Designing a minibinder against a Lachnospiraceae phage integrase family protein

The target is a phage integrase family protein from Lachnospiraceae, possibly just one domain of it: MNKRTKALDEETYKWILSVMREGFTYHGVDYRANERIATVLILEYNLGLRVGDILNLTVDSFVKDCSRYRLDIYEQKMGKYRNFNVPDEVYQFIRDYAYEHNISPKSKLFLITERAVLKHLKVVCEFLKLTGIGSHSFRKVLINS

The starting design is a 63-residue minibinder: QKELKSLLKLAEKLVKQGASEDILKWLEKRLEKALKKSKKNNKEVDKYKKKFKKIMKEFKKKQ

Modelled complex:
């Protein structure tokens, strides 16, 4: 068991997102509400993709296949194309986000760096006195069969 | 109600860990939002208010 990578329980996940979405003051610095970074982590949590791959998503990455949606992506670190089913509610969440922010289907959903995401996550975790949490903590592990 | 229980649990943990005043102020603000959702001032709301006040007193004693 890797002591440095901590499993992220749902309650901790929700507190991190709440702090990000509401904003906070920490050591004299005001951190405004950050919906963009919170949304990136929501997608990582629900899709199991690396942050770098989440940051390359567009609405067109999601393809309708009969009555379901699939995510067709190129995983940059693995150098492979992947496709997998996406729950309808996750797809609707993405469509609503893109519509609200006037993002065209061919444009990246998030214009932000991986470094910025990780930096903000680090500050939120320090605020909450959480240790051992990194971006990988938000990815679901593979289900054993 | 479930949110109030989670708030108190987090506050107790953070006081024990020596958390900064910043997070406790954040939690207090969050508690007030949760209490506004409850339009009724019932016994359960009062219970959670009392518990949070005790947690804040404990924090101030450790300062």
């Amino acid at each position: 068991m890797n002591k440095r990578t901590k499993a992220l329980d749902e309650e901790t996940y929700k507190w991190i997102l709440s702090v990000m979405r509401e904003g906070f003051t920490y050591h004299g610095v005001d951190y405004r509400a950050n919906e963009r970074i919170a949304t990136v982590l929501i997608l990582e949590y629900n899709l199991g993709l690396r942050v770098g791959d989440i940051l390359n998503l567009t609405v067109d990455s999601f393809v309708k296949d009969c009555s379901r949606y699939r995510l067709d992506i190129y995983e940059q670190k693995m150098g492979k194309y992947r496709n997998f089913n996406v729950p309808d509610e996750v797809y609707q969440f993405i469509r609503d986000y893109a519509y609200e922010h006037n993002i065209s289907p061919k444009s990246k959903l998030f214009l932000i760096t991986e470094r910025a995401v990780l930096k903000h996550l680090k500050v939120v975790c320090e605020f909450l006195k959480l240790t051992g949490i990194g971006s990988h903590s938000f990815r679901k592990v593979l289900i054993n069969s | 109600q479930k949110e109030l229980k989670s708030l108190l649990k987090l506050a107790e943990k953070l006081v024990k860990q020596g958390a900064s005043e910043d997070i406790l102020k954040w939690l207090e603000k969050r508690l007030e939002k949760a209490l506004k959702k409850s339009k009724k001032n019932n016994k359960e709301v009062d219970k959670y208010k009392k518990k949070f006040k005790k947690i804040m007193k404990e924090f101030k004693k450790k300062q």

Every structure and every change in binding described here is predicted by computer, and none is measured.

Trial 1. Q: In the binder's first helix, Lys9 only grazes target Glu11 and Lys13 has no lasting contact. In the second, Asp22 lies against target Thr25 and Tyr26 and hydrogen-bonds to the His27 backbone. What happens with serine in place of Lys9, histidine in place of Lys13 and glutamate in place of Asp22?
A: The variant outperforms the start in silico and becomes the working design. Ser9 hydrogen-bonds to target Trp15, while His13 rests against that ring and bonds to the Leu128 backbone. The longer Glu22 keeps the aspartate's contacts and also reaches the target's Gly28 backbone. Binder Leu7 and Trp26 lose touch with Trp15, but the new hydrogen bonds plausibly outweigh that. No mutation can be credited alone.

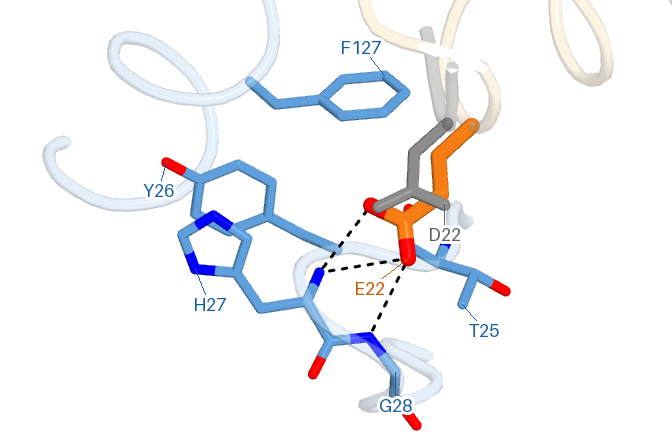
Glutamate (orange) in place of binder Asp22 (gray), with target Thr25, Tyr26, His27, Gly28 and Phe127 in blue. Each close-up shows one of several predicted models, with close polar atoms joined by dashes; a bond that most other predictions lack is treated as absent in the text.

Trial 2. Q: Binder Gln17 leans on target Lys129, while Glu3 and Lys53 have no steady partners. How does the design fare with arginine in place of Glu3, lysine in place of Gln17 and aspartate in place of Lys53?
A: It underperforms badly in silico and is dropped. Arg3 forms a salt bridge with target Glu22, Lys17 still touches Lys129, and Asp53 contacts nothing. However, the binder's own Glu22 loses target Thr25, Tyr26 and His27. That loss, perhaps with repulsion between the neighboring lysines, may explain the decline.

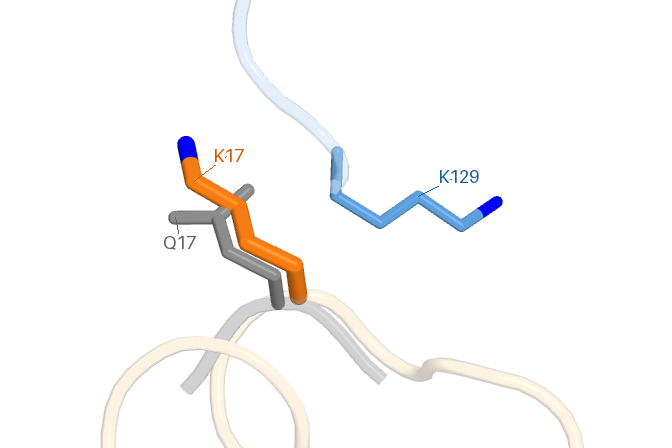
Lysine in place of binder Gln17, beside target Lys129.

Trial 3. Q: On the binder's second helix, Ile23 sits against target Phe127 and Leu128, and Arg30 forms a salt bridge with target Glu22. What follows from leucine in place of Ile23 and asparagine in place of Arg30?
A: Predicted affinity is about the same, so the working design stands. Leu23 covers the same hydrophobic pair, and Asn30 touches target Glu22 without pairing charges. Binder His13 loses its bond to Leu128, and Leu14 and Gln17 leave Lys129. These contacts and the salt bridge appear dispensable here.

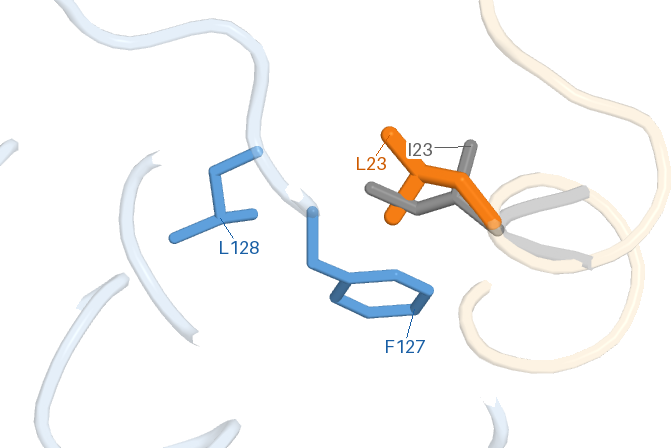
Leucine in place of binder Ile23, with target Phe127 and Leu128.

Trial 4. Q: Binder His13 touches target Trp15 and the Leu128 backbone, and Gln17 meets target Lys129. What about valine in place of His13 and aspartate in place of Gln17?
A: The pair is expected to reduce affinity sharply and is not kept. Neither new residue holds a steady contact, even though aspartate could in principle attract Lys129. Binder Ser6 and Ser9 also lose their hydrogen bonds to Trp15, and Leu10 leaves Leu128. Both replacements may simply be too short, letting the first helix settle differently.

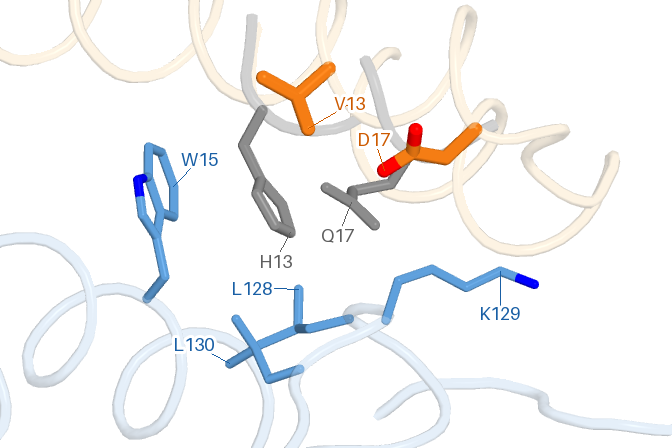
Valine in place of binder His13 and aspartate in place of Gln17, with target Trp15, Leu128, Lys129 and Leu130.

Trial 5. Q: Binder Ser6 bonds through its backbone to target Trp15, His13 spans Trp15 and Leu128, and Ile23 meets Phe127 and Leu128. What comes of phenylalanine in place of Ser6, tyrosine in place of His13 and leucine in place of Ile23?
A: This variant underperforms in silico and is set aside. Phe6 lies against target Lys14, Trp15 and Ser18. Tyr13 touches Trp15 and Leu130 and bonds to the Lys129 backbone, while Leu23 keeps the isoleucine's partners. Binder Leu14 and Gln17 leave Lys129, but that also happens harmlessly in trial 3, so the contacts offer no clear explanation.

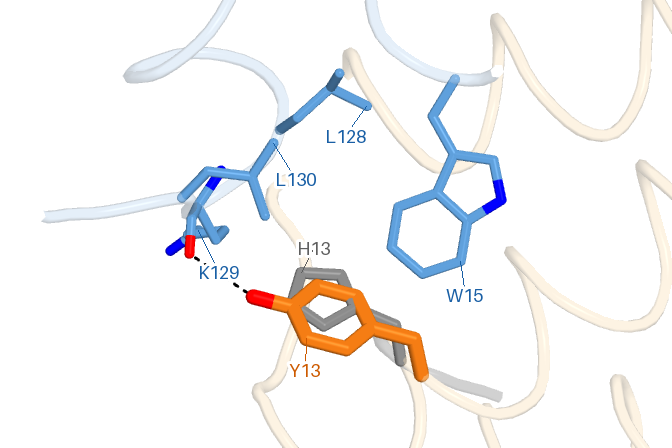
Tyrosine in place of binder His13, with target Trp15, Leu128, Lys129 and Leu130.

Trial 6. Q: Binder Ile23 contacts target Phe127 and Leu128, whereas Lys29 in the second helix and Lys43 in the third have no steady partners. What do we get with leucine in place of Ile23, arginine in place of Lys29 and proline in place of Lys43?
A: The result is roughly a tie in silico, and nothing is carried forward. Arg29 and Pro43 stay off the target. Leu23 keeps the hydrophobic contacts, with the same losses at binder His13, Leu14 and Gln17 as in trial 3. Leucine seems an adequate substitute, presumably because it matches isoleucine in size and greasiness.

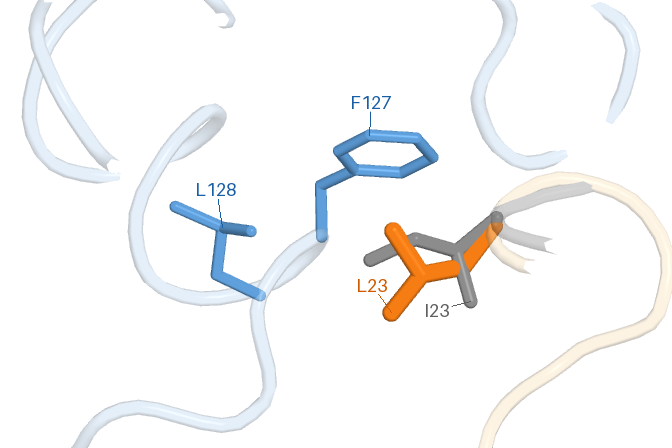
Leucine in place of binder Ile23, next to target Phe127 and Leu128.

Trial 7. Q: Binder Leu10 nestles against target Trp15 and Leu128, and binder Glu22 reaches the target's stretch from Thr25 to Gly28. What is the effect of glutamine in place of Leu10 and aspartate in place of Glu22?
A: Affinity is expected to fall steeply, and the variant is discarded. It cannot be placed reliably on the target, so its contacts are unknown. The starting design forms an interface with Asp22, which casts suspicion on the polar glutamine at a hydrophobic site, though the shorter acid may contribute.

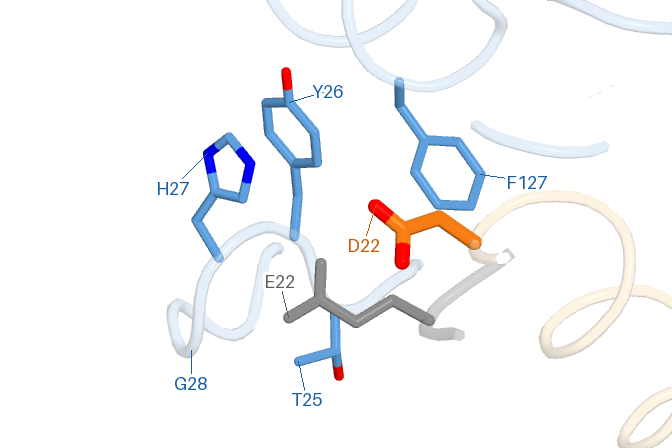
Aspartate in place of binder Glu22, with target Thr25, Tyr26, His27, Gly28 and Phe127.

Trial 8. Q: Binder Leu10 touches target Trp15 and Leu128, Leu14 touches Lys129, and Gly18, in the loop after the first helix, just brushes Lys129. What happens with methionine in place of both Leu10 and Leu14, and alanine in place of Gly18?
A: In silico the variant underperforms by a wide margin, and the working design stays. Met10 keeps its partners and Met14 adds Leu128, although binder Ile23 loses that residue and Ala18 touches nothing steadily. Such small shifts hardly explain the drop. The loop may need glycine's backbone freedom, or flexible methionines may fit less snugly.

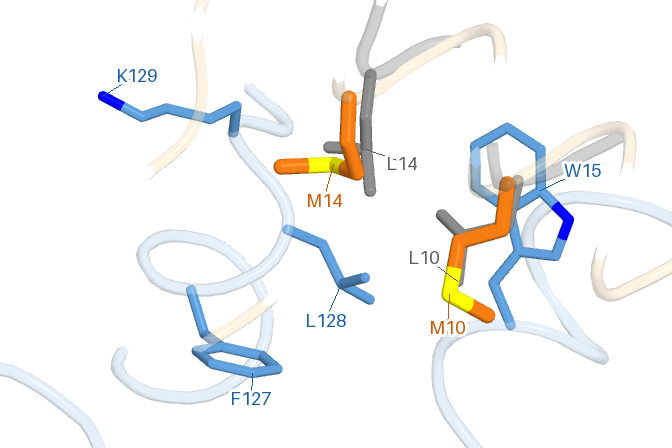
Methionines in place of binder Leu10 and Leu14, with target Trp15, Phe127, Leu128 and Lys129.

Trial 9. Q: Binder Ser6 has a backbone hydrogen bond to target Trp15, and Lys43 has no lasting contact. How do methionine in place of Ser6 and proline in place of Lys43 fare?
A: Together they are expected to enhance affinity, and both enter the working design. Met6 stretches across target Lys14, Trp15 and Ser18, while Pro43 stays off the interface. The added nonpolar contact is the likelier cause, though it is not tested alone. Phe6 reaches the same residues in the unsuccessful trial 5, so touching them guarantees nothing.

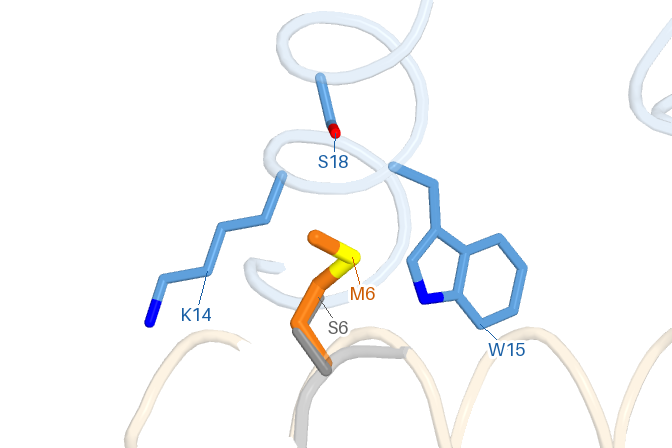
Methionine in place of binder Ser6, with target Lys14, Trp15 and Ser18.

Trial 10. Q: Binder His13 lies on target Trp15 and bonds to the Leu128 backbone, while Lys33 in the second helix pairs with target Glu22. What follows from glutamine in place of His13 and asparagine in place of Lys33?
A: A large reduction in affinity is expected, and neither mutation is kept. No dependable binding position emerges. Glutamine can hydrogen-bond but offers Trp15 no ring, and asparagine cannot form a salt bridge. Either loss could matter.

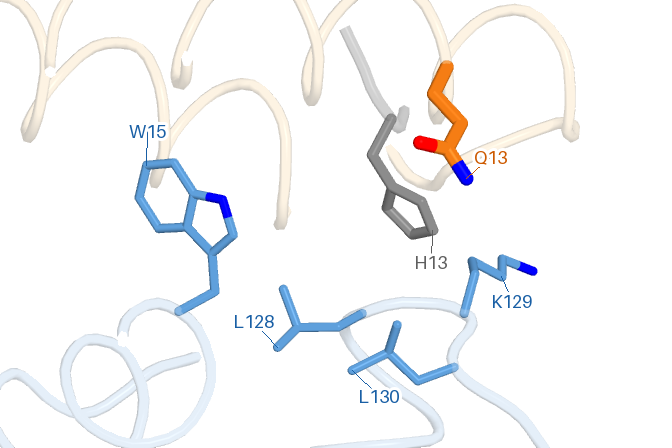
Glutamine in place of binder His13, with target Trp15, Leu128, Lys129 and Leu130.

Trial 11. Q: Binder Trp26 contacts target Ser18, Val19, Glu22, Phe24 and Phe127 and bonds to the Gly23 backbone. Binder Arg30 pairs with target Glu22, and Gly18 skims Lys129. What about tryptophan in place of Gly18, arginine in place of Trp26 and tyrosine in place of Arg30?
A: The variant underperforms severely in silico, has no trustworthy docked structure and is dropped. Putting a charge where a broad ring fills a largely hydrophobic site is probably costly. The bulky loop residue and Tyr30 may share the blame.

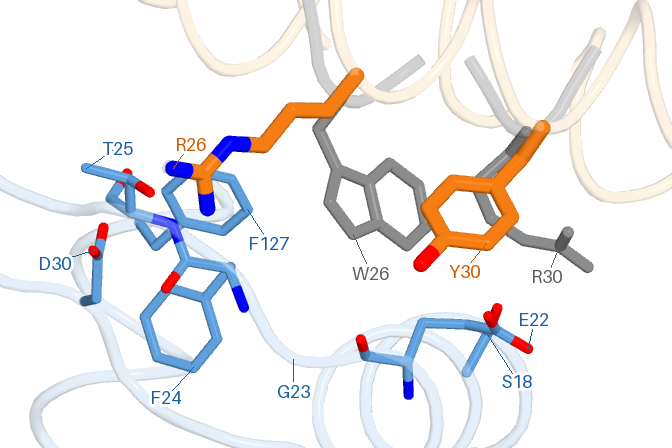
Arginine in place of binder Trp26 and tyrosine in place of Arg30, laid onto the earlier design's pose near target Ser18, Glu22, Gly23, Phe24 and Phe127.

Trial 12. Q: Binder Ile23 rests on target Phe127 and Leu128, and Arg30 bridges to target Glu22. What comes of leucine in place of Ile23 and proline in place of Arg30?
A: Predicted affinity drops heavily, leaving the working design unchanged. Pro30 has no steady contact, Leu23 trades Leu128 for Lys129, and binder Leu14 and Glu22 lose Lys129 and Thr25 respectively. Trial 3 differs in its mutations only by having asparagine at 30, and it ties. Proline therefore probably does the damage by distorting the helix that carries Trp26.

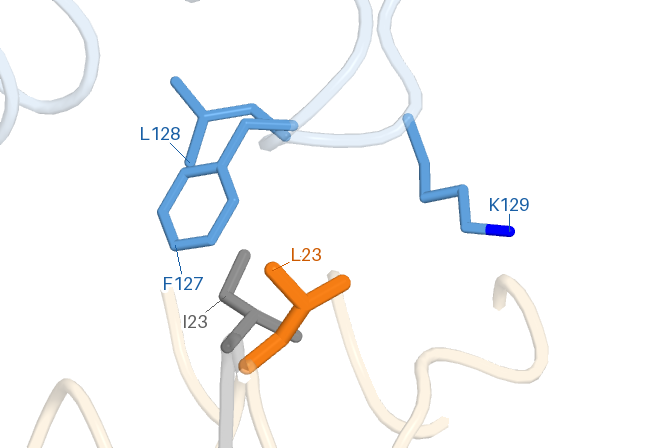
Leucine in place of binder Ile23, with target Phe127, Leu128 and Lys129.

Trial 13. Q: Binder Ser9 touches and hydrogen-bonds to target Trp15, Gly18 grazes Lys129, and Arg30 pairs with target Glu22. How does the design respond to tyrosine in place of both Ser9 and Gly18, and lysine in place of Arg30?
A: It falls far behind in silico and is not retained. Its position on the target is too uncertain to read contacts from. Lysine preserves the charge at a site that tolerates even asparagine, so large rings replacing small residues are the likelier trouble.

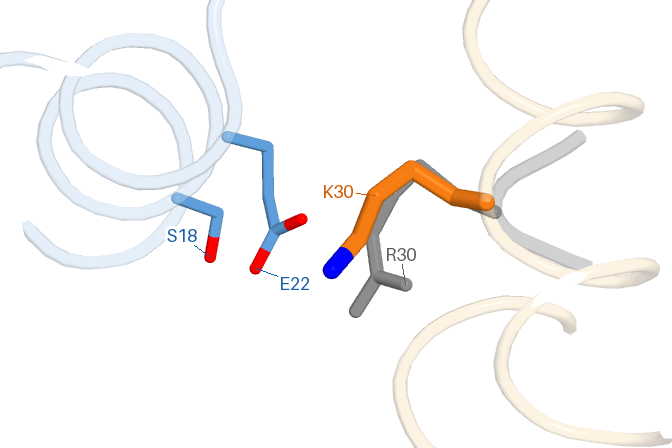
Lysine in place of binder Arg30, with target Ser18 and Glu22.

Trial 14. Q: Binder Leu14 lies along target Lys129, and Trp26 fills the site around target Val19, Phe24 and Phe127. What happens with glutamate in place of Leu14 and histidine in place of Trp26?
A: These mutations are expected to reduce affinity greatly and are left behind. No reliable complex is predicted. Histidine is smaller and more polar than tryptophan and probably underfills the site. Glutamate also removes a hydrophobic side chain, so the effects cannot be separated.

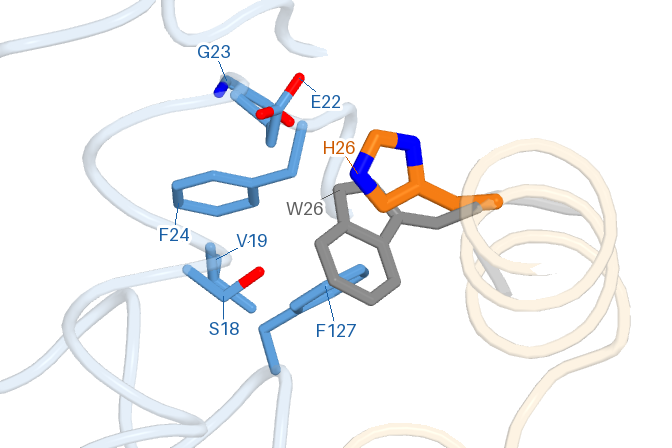
Histidine in place of binder Trp26, laid onto the earlier design's pose among target Ser18, Val19, Glu22, Gly23, Phe24 and Phe127.

Trial 15. Q: Binder His13 meets target Trp15 and the Leu128 backbone, Arg30 pairs with target Glu22, and the loop residue Asn42 has no steady partner. What is the effect of phenylalanine in place of His13, asparagine in place of Arg30 and aspartate in place of Asn42?
A: Little change in affinity is expected, and the working design stays. Phe13 lacks the hydrogen bond but contacts Trp15 and Leu130, and the binder's Gly18 backbone gains a bond to Lys129. Asn30 still touches target Glu22, and Asp42 stays clear. A ring against Trp15 may matter more than histidine's hydrogen bond, although the tyrosine variant shows that a ring is not sufficient.

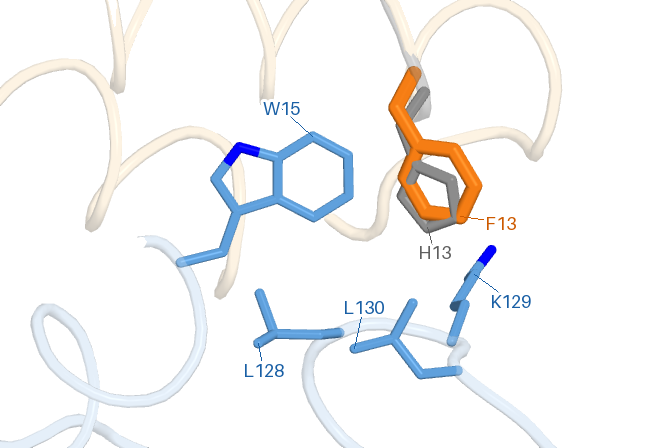
Phenylalanine in place of binder His13, with target Trp15, Leu128, Lys129 and Leu130.

Trial 16. Q: Binder Gln17 leans on target Lys129, and Ile23 covers target Phe127 and Leu128. What do we get with aspartate in place of Gln17 and valine in place of Ile23?
A: The variant underperforms in silico and is not adopted. Asp17 scarcely reaches Lys129, and Val23 keeps Phe127 but loses Leu128. Binder His13 picks up Leu130, apparently without making up the difference. Both replacements are shorter, which suggests a loss of reach.

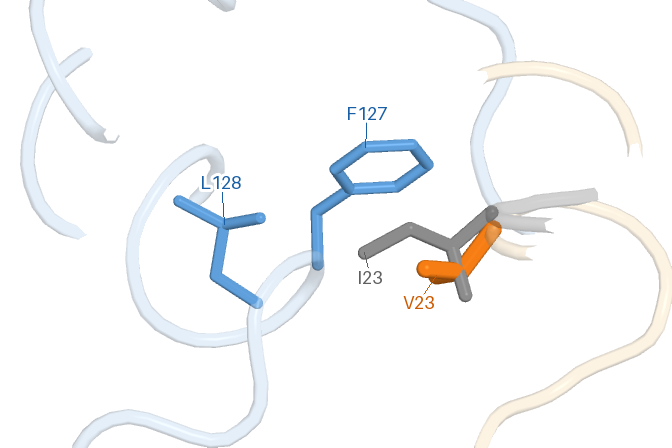
Valine in place of binder Ile23, with target Phe127 and Leu128.

Trial 17. Q: Binder Glu3 in the first helix and Glu21 and Leu31 in the second all lack steady target contacts. What follows from arginine in place of Glu3, alanine in place of Glu21 and phenylalanine in place of Leu31?
A: The combination is expected to enhance affinity and becomes the working design. Arg3 hydrogen-bonds to target Ser18 and forms a salt bridge with target Glu22, which binder Lys33 and Trp26 no longer contact. Ala21 and Phe31 stay off the target. A positive charge near that glutamate plausibly helps, but Arg3 also appears in the poor variant of trial 2, so the accompanying mutations matter.

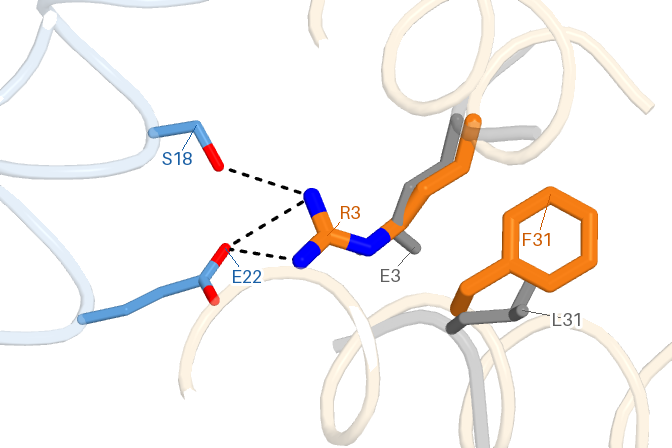
Arginine in place of binder Glu3 and phenylalanine in place of Leu31, with target Ser18 and Glu22.

The design from trial 17 is the best overall. It combines the mutations of trials 1, 9 and 17, far outperforms the start in silico and has a confidently predicted interface.

Its sequence is: QKRLKMLLSLAEHLVKQGASAEILKWLEKRFEKALKKSKKNNPEVDKYKKKFKKIMKEFKKKQ

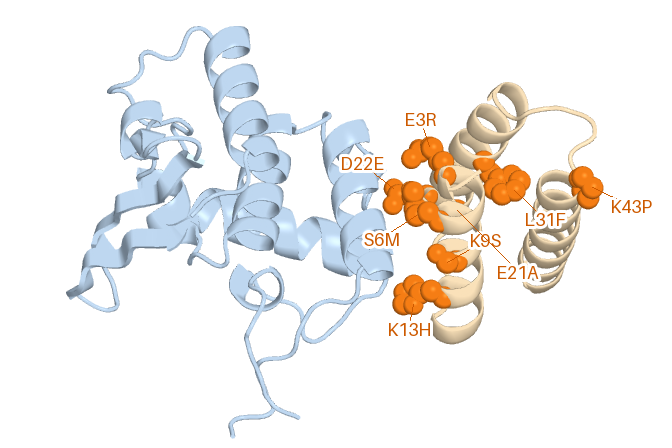
The final complex, with the target in pale blue, the binder in pale orange and the side chains that differ from the start as orange spheres.

What does this target want from a binder? The predictions favor a hydrophobic center with hydrogen bonds and charges around it. On the binder's first helix, they favor methionine at 6, a small serine at 9, leucine at 10 and histidine at 13, all surrounding target Trp15, with phenylalanine tolerated at 13. Leucine at 14 and glutamine at 17 rest against target Lys129. On the second helix, they favor tryptophan at 26 for the site formed by target Val19, Phe24 and Phe127, and isoleucine or leucine at 23 for Phe127 and Leu128. Glutamate at binder position 22 reaches the target's His27 and Gly28 backbone. Arginines at 3 and 30 complement target Glu22, though asparagine can serve at 30.

The predictions disfavor polar replacements at binder positions 10, 14 and 26, loss of the ring at 13, a charge at 17, a shorter side chain at 23, a bulky one at 9, any tested replacement of Gly18, and proline at 30. Since every trial combines mutations, these preferences are inferences rather than isolated effects.